# Nanobody substitutions against a stress-response A/B barrel protein

The target was a bacterial stress-response A/B barrel domain-containing protein.

Target sequence: MFRHVVMFWWKPGVSDAQIAAVSTGLASLPGQIGEIQRYEHGSDLGVGGDNADYVLLADFKNFDEWHIYATHEAHVEVLETSIRPILERIERIQYDVT

Starting nanobody, numbered sequentially along the chain: QVQLVESGGGLVQAGGSLRLSCAASRSIDDRLVIGWYRQAPGKQRELVADIYGNGRRFYADSVKGRFTIARDNAKNTAYLQMNSLKPEDTAVYYCNARSEDLLDDELWGQGTQVTVSS

In silico complex, binder last:
Amino acid sequence: MFRHVVMFWWKPGVSDAQIAAVSTGLASLPGQIGEIQRYEHGSDLGVGGDNADYVLLADFKNFDEWHIYATHEAHVEVLETSIRPILERIERIQYDVT
Amino acid sequence: QVQLVESGGGLVQAGGSLRLSCAASRSIDDRLVIGWYRQAPGKQRELVADIYGNGRRFYADSVKGRFTIARDNAKNTAYLQMNSLKPEDTAVYYCNARSEDLLDDELWGQGTQVTVSS
């Protein structure tokens, strides 16, 4: 299993409605992109003061299926309309889950 | 700014081979994804192949086993080796570079014509 994990930090002054738009957009993707095996996302709970603001965890069968997701027009649409306008920092990792 | 220049296009008979080159004006670091796209007349631009900084490659189904993408970061160049060419491979081929980061813009070359005669 190919696992993709992303952490987001939002710009100062981002509204709850803007974050809700991210969540709604991401939630729509499993119905549009059949390669998605696991797709979990949400806001940080605030336990640590220096934590990321938001996380996405996505699983795919392999690299090729992740690549289809990464370049899919529905995914790009969510990135450009909902995420990019409010994003300050992003960190990501991919690893194999056996 | 990084500029991309394609070369190696031309006219070839079916079954023949061509090697496309994509030269970058500045250093290509390993965070960049380098790709080749093509556009035939009256069709939308389509992905042909990508190569990631770690050497992982993706190929469109229509070219698997016939085309090979490679990169040489020391020469700031990426290559597309095209073997067993078919008339349906006729298109303008574009080199593309993009960051794995969501915030970076894509870079495109101006394209090189590949024509495969039957």

All structures and changes in binding were computed predictions, and none was checked by experiment.

## 1. D104G

The first substitution, D104G, removed a side chain in the binder's CDR3 loop that only grazed target R84. Predicted affinity was essentially unchanged, and the starting design was kept. Glycine made the same marginal contact, suggesting that the aspartate contributed little.

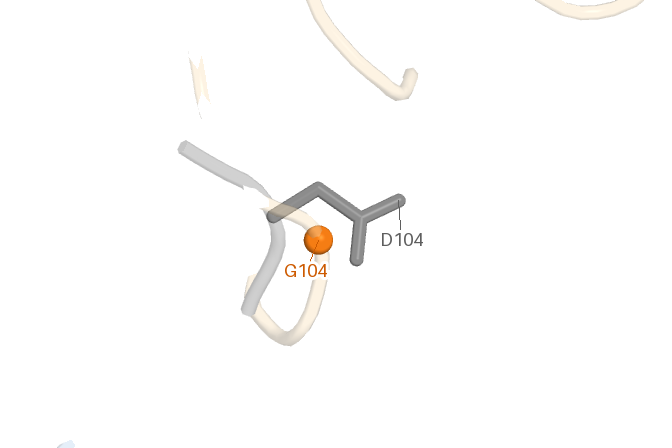
The D104G site, with no target residue near enough to draw; close-ups show old side chains in gray, new ones in orange and target residues in blue. Dashes in these pictures mark polar contacts in a single prediction; a bond that most other predictions lack is treated as absent in the text.

## 2. L32K, R56E, R57A and E100Q

This variant combined L32K, R56E, R57A and E100Q. Binder L32 had no steady contact, R56 rested on target F63, R57 brushed target F63 and D64, and E100 made a backbone hydrogen bond with target R92.

Predicted affinity increased, and all four substitutions were carried forward. Q100 packed against target R92 and hydrogen-bonded to Q94, while binder L103 gained contact with target L79. Contacts at the other three positions were unchanged. The new amide hydrogen bond may have helped, but its effect was not isolated.

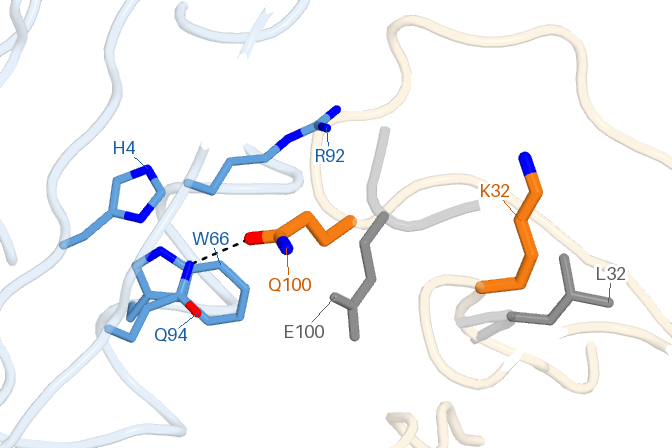
E100Q and L32K, with target H4, W66, R92 and Q94.

## 3. D101T and D104F

D101T and D104F replaced two binder aspartates, the first salt-bridged to target R92 and the second just reaching target R84. The predicted effect was negative. T101 held R92 through a hydrogen bond alone, and F104 lay against target R84 and L87, while binder L103 lost its packing on R84. The added aromatic contact probably could not repay the loss of the charge pair.

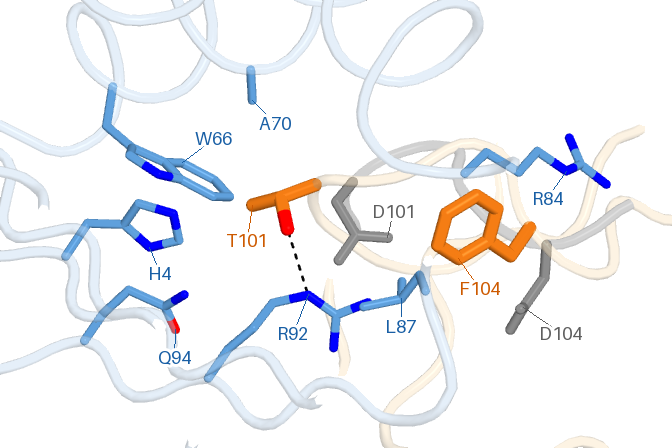
D101T and D104F, with target residues including R84, L87 and R92.

## 4. D50H and F58I

In CDR2, D50H replaced a hydrogen-bond partner of target H67, and F58I replaced a ring lying across target D64, H67 and I68. Predicted affinity decreased. H50 scarcely reached H67, although binder Y52 now hydrogen-bonded to it, and I58 sat against target F63 and H67. A carboxylate pairs well with histidine, so losing D50 was a plausible cause, though I58 may have contributed.

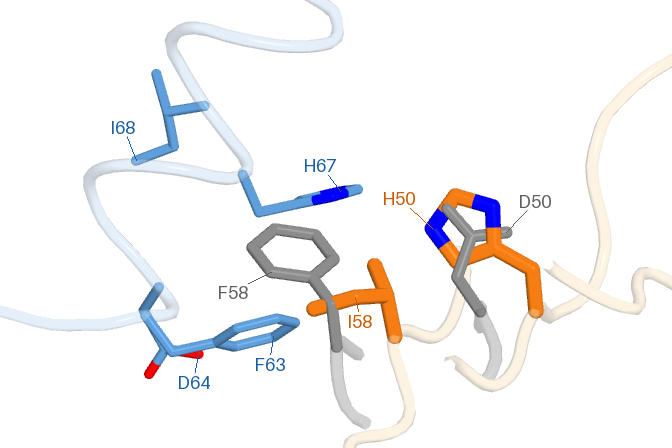
D50H and F58I, with target F63, D64, H67 and I68.

## 5. R98L, S99R, L103I and D105Y

Next came R98L, S99R, L103I and D105Y. Binder L103 had packed against target L79 and R84, with a backbone hydrogen bond to the latter. The others only skimmed the target: R98 at H67 and T71, S99 at R92, and D105 at R84.

Together they had a negative predicted effect. I103 kept just a glancing contact with target L87, the other three gained nothing, and binder F58 lost target I68. Isoleucine branches closer to the backbone than leucine and may have fitted this site poorly.

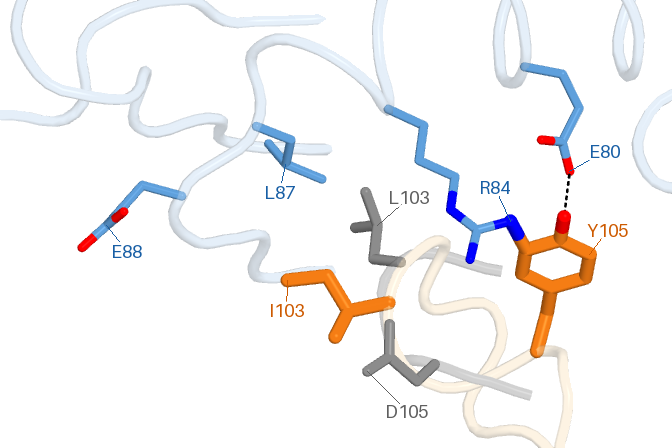
L103I and D105Y near target E80, R84, L87 and E88, with the old binder laid onto the new pose.

## 6. Y52W

Y52W enlarged a binder ring nestled against target F63, W66 and H67. The substitution decreased predicted affinity. Tryptophan reached the same three residues, but binder F58 lost its contacts with target D64 and I68. The bulkier indole apparently disturbed nearby packing without finding new partners.

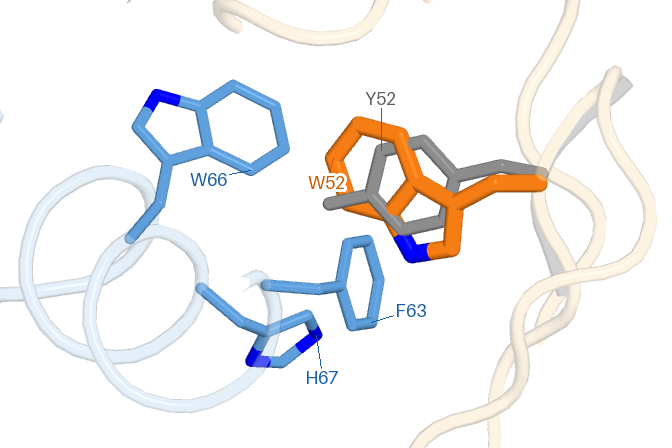
Y52W, with target F63, W66 and H67.

## 7. Y52I, L102I, L103M and D104F

This variant carried Y52I, L102I, L103M and D104F. Binder Y52 had sat against target F63, W66 and H67. L102 and L103 both made backbone hydrogen bonds with target R84, L103 also packed against target L79 and R84, and D104 was peripheral.

Predicted affinity decreased sharply. The complex could not be modelled reliably, so no contacts explained the result. Removing an aromatic ring while reshaping CDR3 may have weakened both contact patches at once.

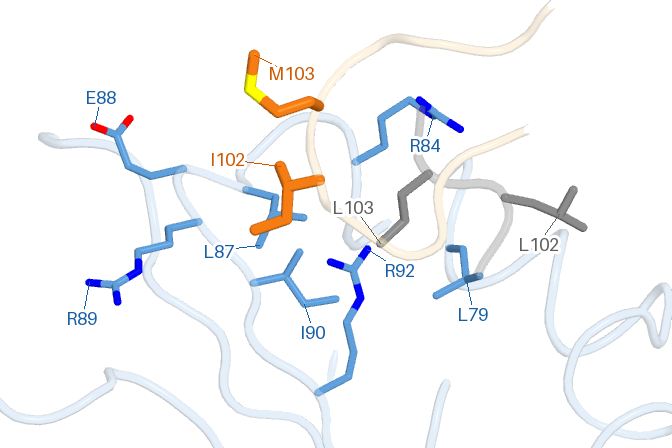
L102I and L103M near target L79, R84, L87 and I90, with the variant laid onto the earlier design's pose.

## 8. F58Q

F58Q put an amide in place of the binder ring that covered target D64, H67 and I68. The predicted effect was neutral, and the substitution was not kept. Q58 packed against target F63 and H67 and hydrogen-bonded to D64. Binder L103 gained target L87 and binder D104 formed a salt bridge with target R92, but binder E56 approached the like-charged target D64. Gains and costs may have cancelled; either way, a ring seemed dispensable here.

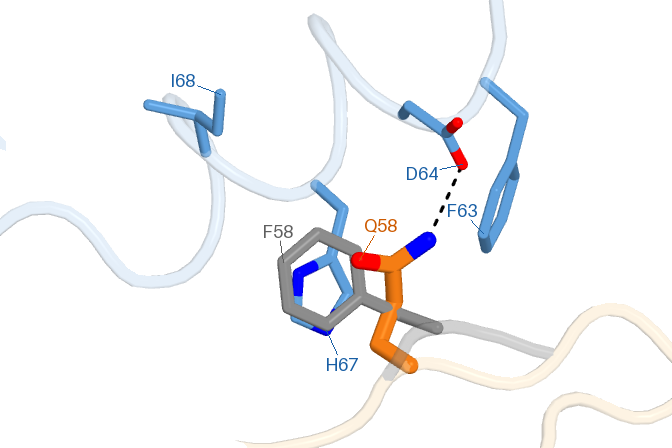
F58Q, with target F63, D64, H67 and I68.

## 9. D101Y

D101Y exchanged the binder's salt-bridge partner for target R92 for a large, neutral ring. The predicted effect was strongly negative, and no dependable binding geometry emerged. This single substitution marked position 101 as sensitive, probably through lost charge, added bulk or both.

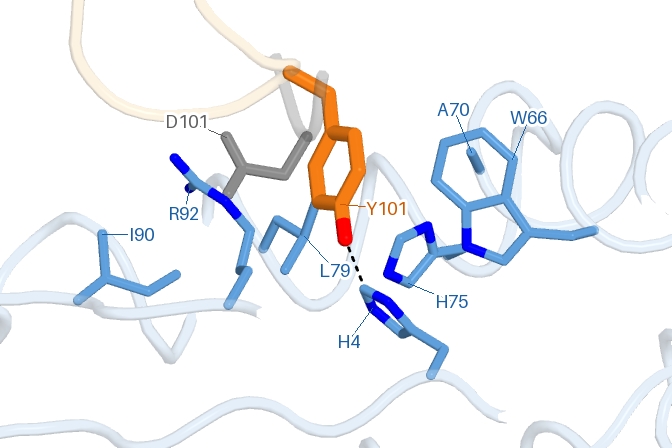
D101Y, with target residues including W66, L79, I90 and R92.

## 10. L102Y

L102Y changed a binder residue whose only steady contact in the best design so far was a backbone hydrogen bond with target R84. Predicted affinity increased, and this variant became the best design so far. Tyrosine kept that bond and reached target T71 and V76, although binder F58 lost target D64 and I68. The longer, flat side chain likely covered helical surface that leucine had left unused.

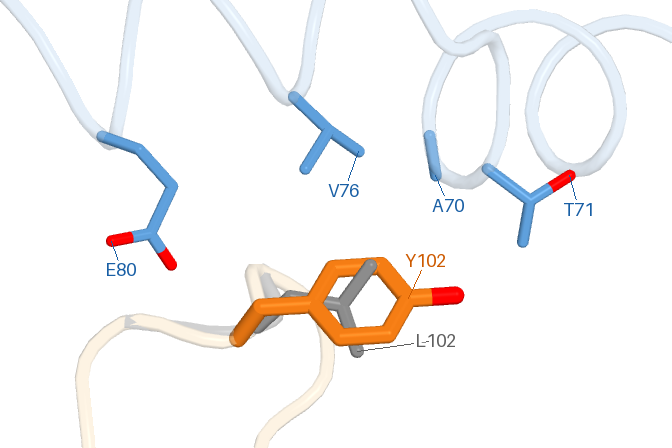
L102Y, with target A70, T71, V76 and E80.

## 11. R98Q and Y102R

R98Q altered a binder residue that grazed target H67 and T71, and Y102R replaced the ring on target T71 and V76. The pair decreased predicted affinity. Q98 made no steady contact, R102 only brushed target A70, T71, E80 and R84, and binder Q100 lost a contact with target W66. A flexible, charged chain seemed a poor substitute for the ring, even with acidic E80 nearby.

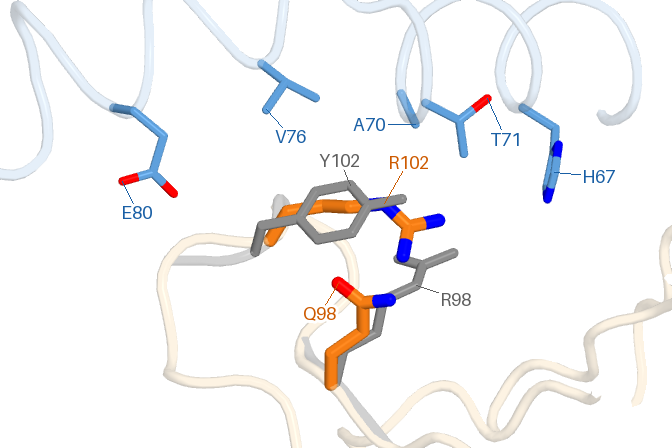
R98Q and Y102R, with target H67, A70, T71, V76 and E80.

## 12. I34L, E56R, Q100E and Y102G

I34L and Y102G accompanied two reversions, E56R and Q100E. Binder I34 had no steady contact, E56 touched target F63, Q100 engaged target W66, R92 and Q94, and Y102 covered target T71 and V76.

A large decrease in predicted affinity followed. G102 kept only the backbone bond to target R84. E100 lost target Q94 and formed a salt bridge with R92, while binder D101 lost its own and L103 left target L79. A new salt bridge between binder K64 and target D64 did not compensate. Lost CDR3 packing and competition between the two acids were plausible causes.

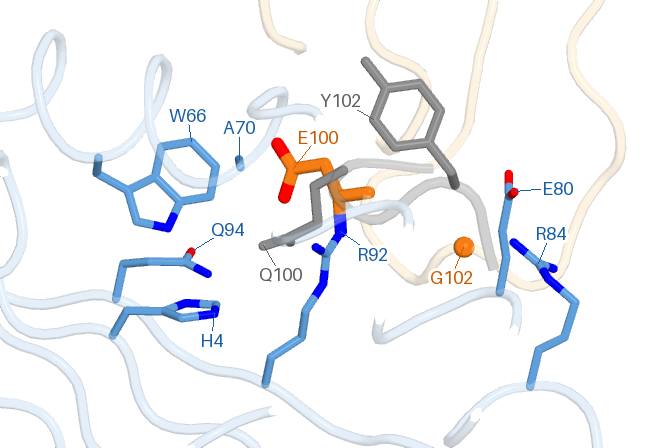
Q100E and Y102G, with target residues including W66, R84, R92 and Q94.

## 13. V33I, E56R, Q100E and Y102G

E56R, Q100E and Y102G replaced the same contacting residues again, now with V33I at a binder position lacking steady contact. The predicted effect was again strongly negative. E100 paired with target R92, but this time binder D101 kept its salt bridge and gained target I90. Competition between the acids therefore could not explain both variants; the missing ring and the lost bond to target Q94 were likelier shared causes.

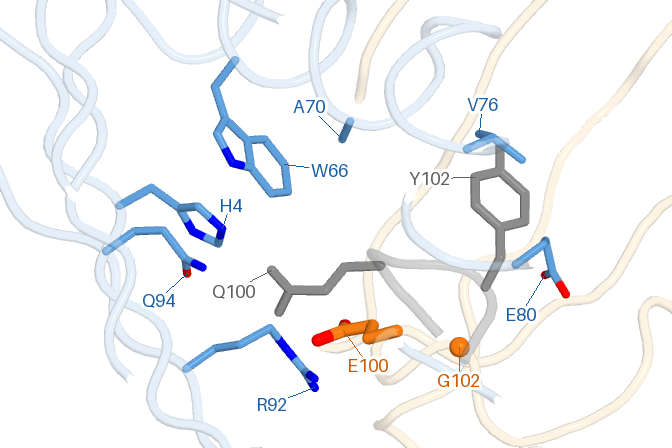
Q100E and Y102G, with target residues including W66, V76, R92 and Q94.

## 14. E56R, A57R, Q100E and Y102L

E56R, A57R, Q100E and Y102L restored the starting binder except for K32. Positions 56 and 57 had lain by target F63, Q100 had bonded to target Q94, and Y102 had covered target T71 and V76.

Predicted affinity decreased steeply. L102 packed against target L79, L87 and I90, while binder L103 lost L79 and its backbone bond to target R84. The Q94 bond and binder D101's salt bridge also disappeared. Leucine may have competed for its neighbour's site, and K32 alone evidently could not sustain the earlier gains.

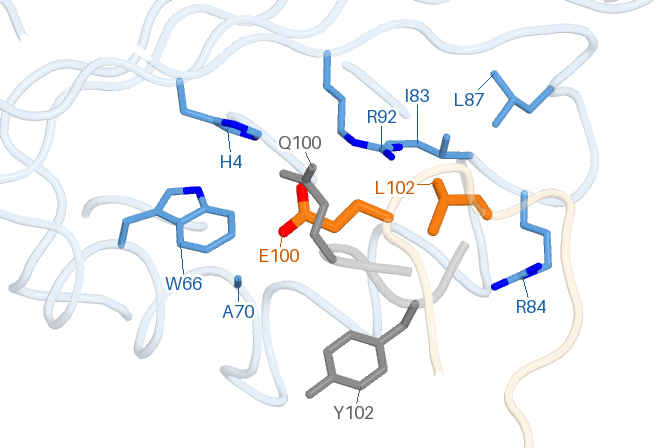
Y102L and Q100E near target W66, R84, L87 and R92, with the old binder laid onto the new pose.

## 15. D101T and L103F

D101T removed the binder's charge pair with target R92, and L103F enlarged the side chain against target L79 and R84. Their predicted effect was strongly negative, with no trustworthy model of the complex. T101 had still allowed a defined complex in variant 3, so crowding by F103 may have added to the damage, though the backgrounds differed.

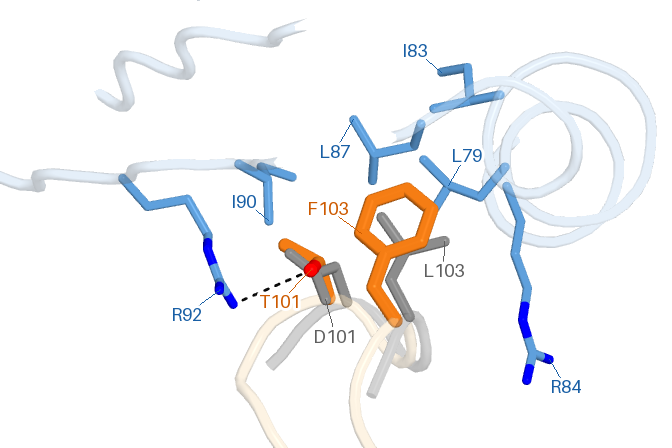
D101T and L103F, with target residues including L79, R84, L87 and R92.

## 16. L103A

L103A trimmed the binder leucine that rested on target L79 and R84. Predicted affinity decreased. Alanine kept the backbone bond to R84 and touched target I90, but lost the leucine's packing. Binder Y102 lost its own bond to R84, while binder D105 gained a salt bridge there. Leucine probably both filled a hydrophobic site and helped position the loop.

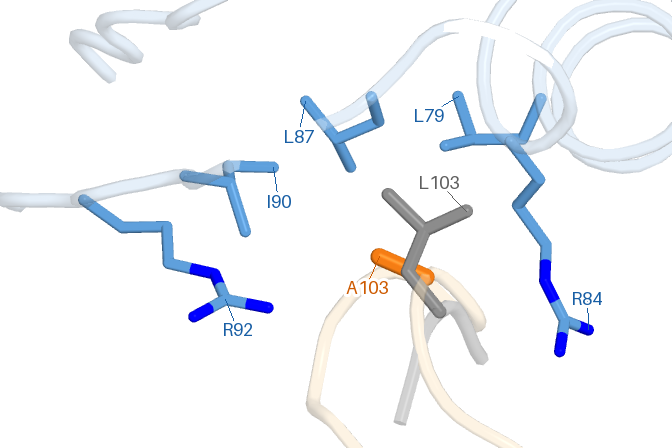
L103A, with target L79, R84, L87, I90 and R92.

## 17. R31S and F58A

R31S and F58A shortened two binder side chains. R31 had no steady contact, and F58 by now packed only against target H67. The predicted effect was positive, and both were kept. A58 still touched H67 and S31 found no partner, while binder Q100 lost target W66 and binder Y102 lost target T71. These contacts did not explain the gain, and neither substitution was tested alone.

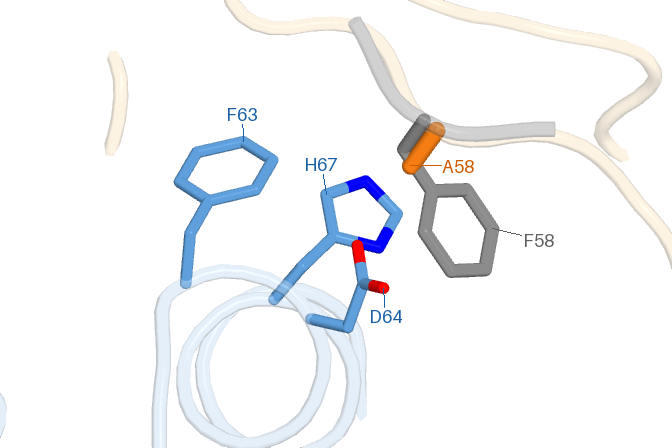
F58A, with target F63, D64 and H67.

## 18. E56L, A58K, D101T and L103Y

This variant combined E56L, A58K, D101T and L103Y. Binder E56 had touched target F63, A58 target H67, D101 target R92, and L103 target L79, R84 and L87. Predicted affinity decreased greatly, and the binder could not be placed with confidence. As in variant 15, losing the acid at 101 while putting a ring at 103 was a likely cause.

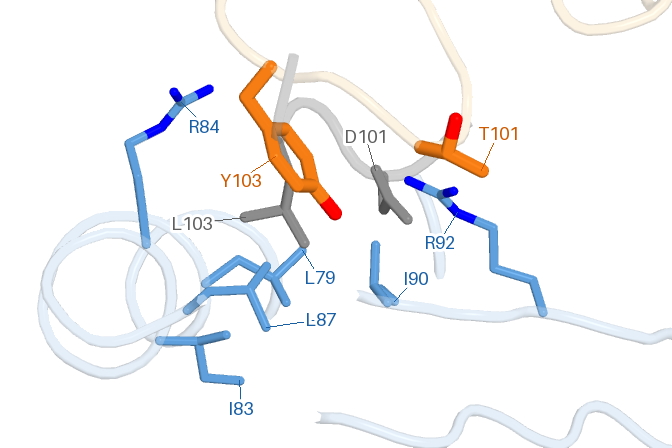
D101T and L103Y near target L79, R84, L87 and R92, with the variant laid onto the earlier design's pose.

## The final design and what the predictions favored

The best design overall was variant 17, carrying R31S, L32K, R56E, R57A, F58A, E100Q and L102Y. Its predicted affinity was far above that of the start, and its interface was modelled with confidence.

Final sequence: QVQLVESGGGLVQAGGSLRLSCAASRSIDDSKVIGWYRQAPGKQRELVADIYGNGEAAYADSVKGRFTIARDNAKNTAYLQMNSLKPEDTAVYYCNARSQDYLDDELWGQGTQVTVSS

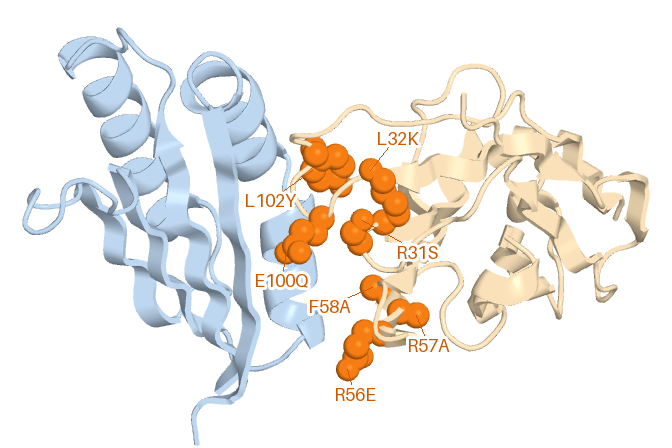
The final complex, with the target pale blue, the binder pale orange and side chains that differ from the start as orange spheres.

In the binder's CDR3, the predictions favored glutamine at 100 to hydrogen-bond with target Q94, aspartate at 101 to pair with target R92, tyrosine at 102 to cover target V76, and leucine at 103 against target L79, R84 and L87. The last two also made backbone hydrogen bonds with R84. Single substitutions supported the choices at 101 to 103, whereas Q100 was only tested in combination.

In CDR2, they favored aspartate at 50 beside target H67 and tyrosine at 52 against target F63, W66 and H67. Binder E56 and A58 added packing, but neither was shown to help alone, and position 58 needed no ring.

The predictions argued against removing the acid at 101, enlarging Y52, giving up the ring at 102, or making position 103 smaller, beta-branched or aromatic. Extra salt bridges elsewhere did not rescue variants that had lost this CDR3 packing.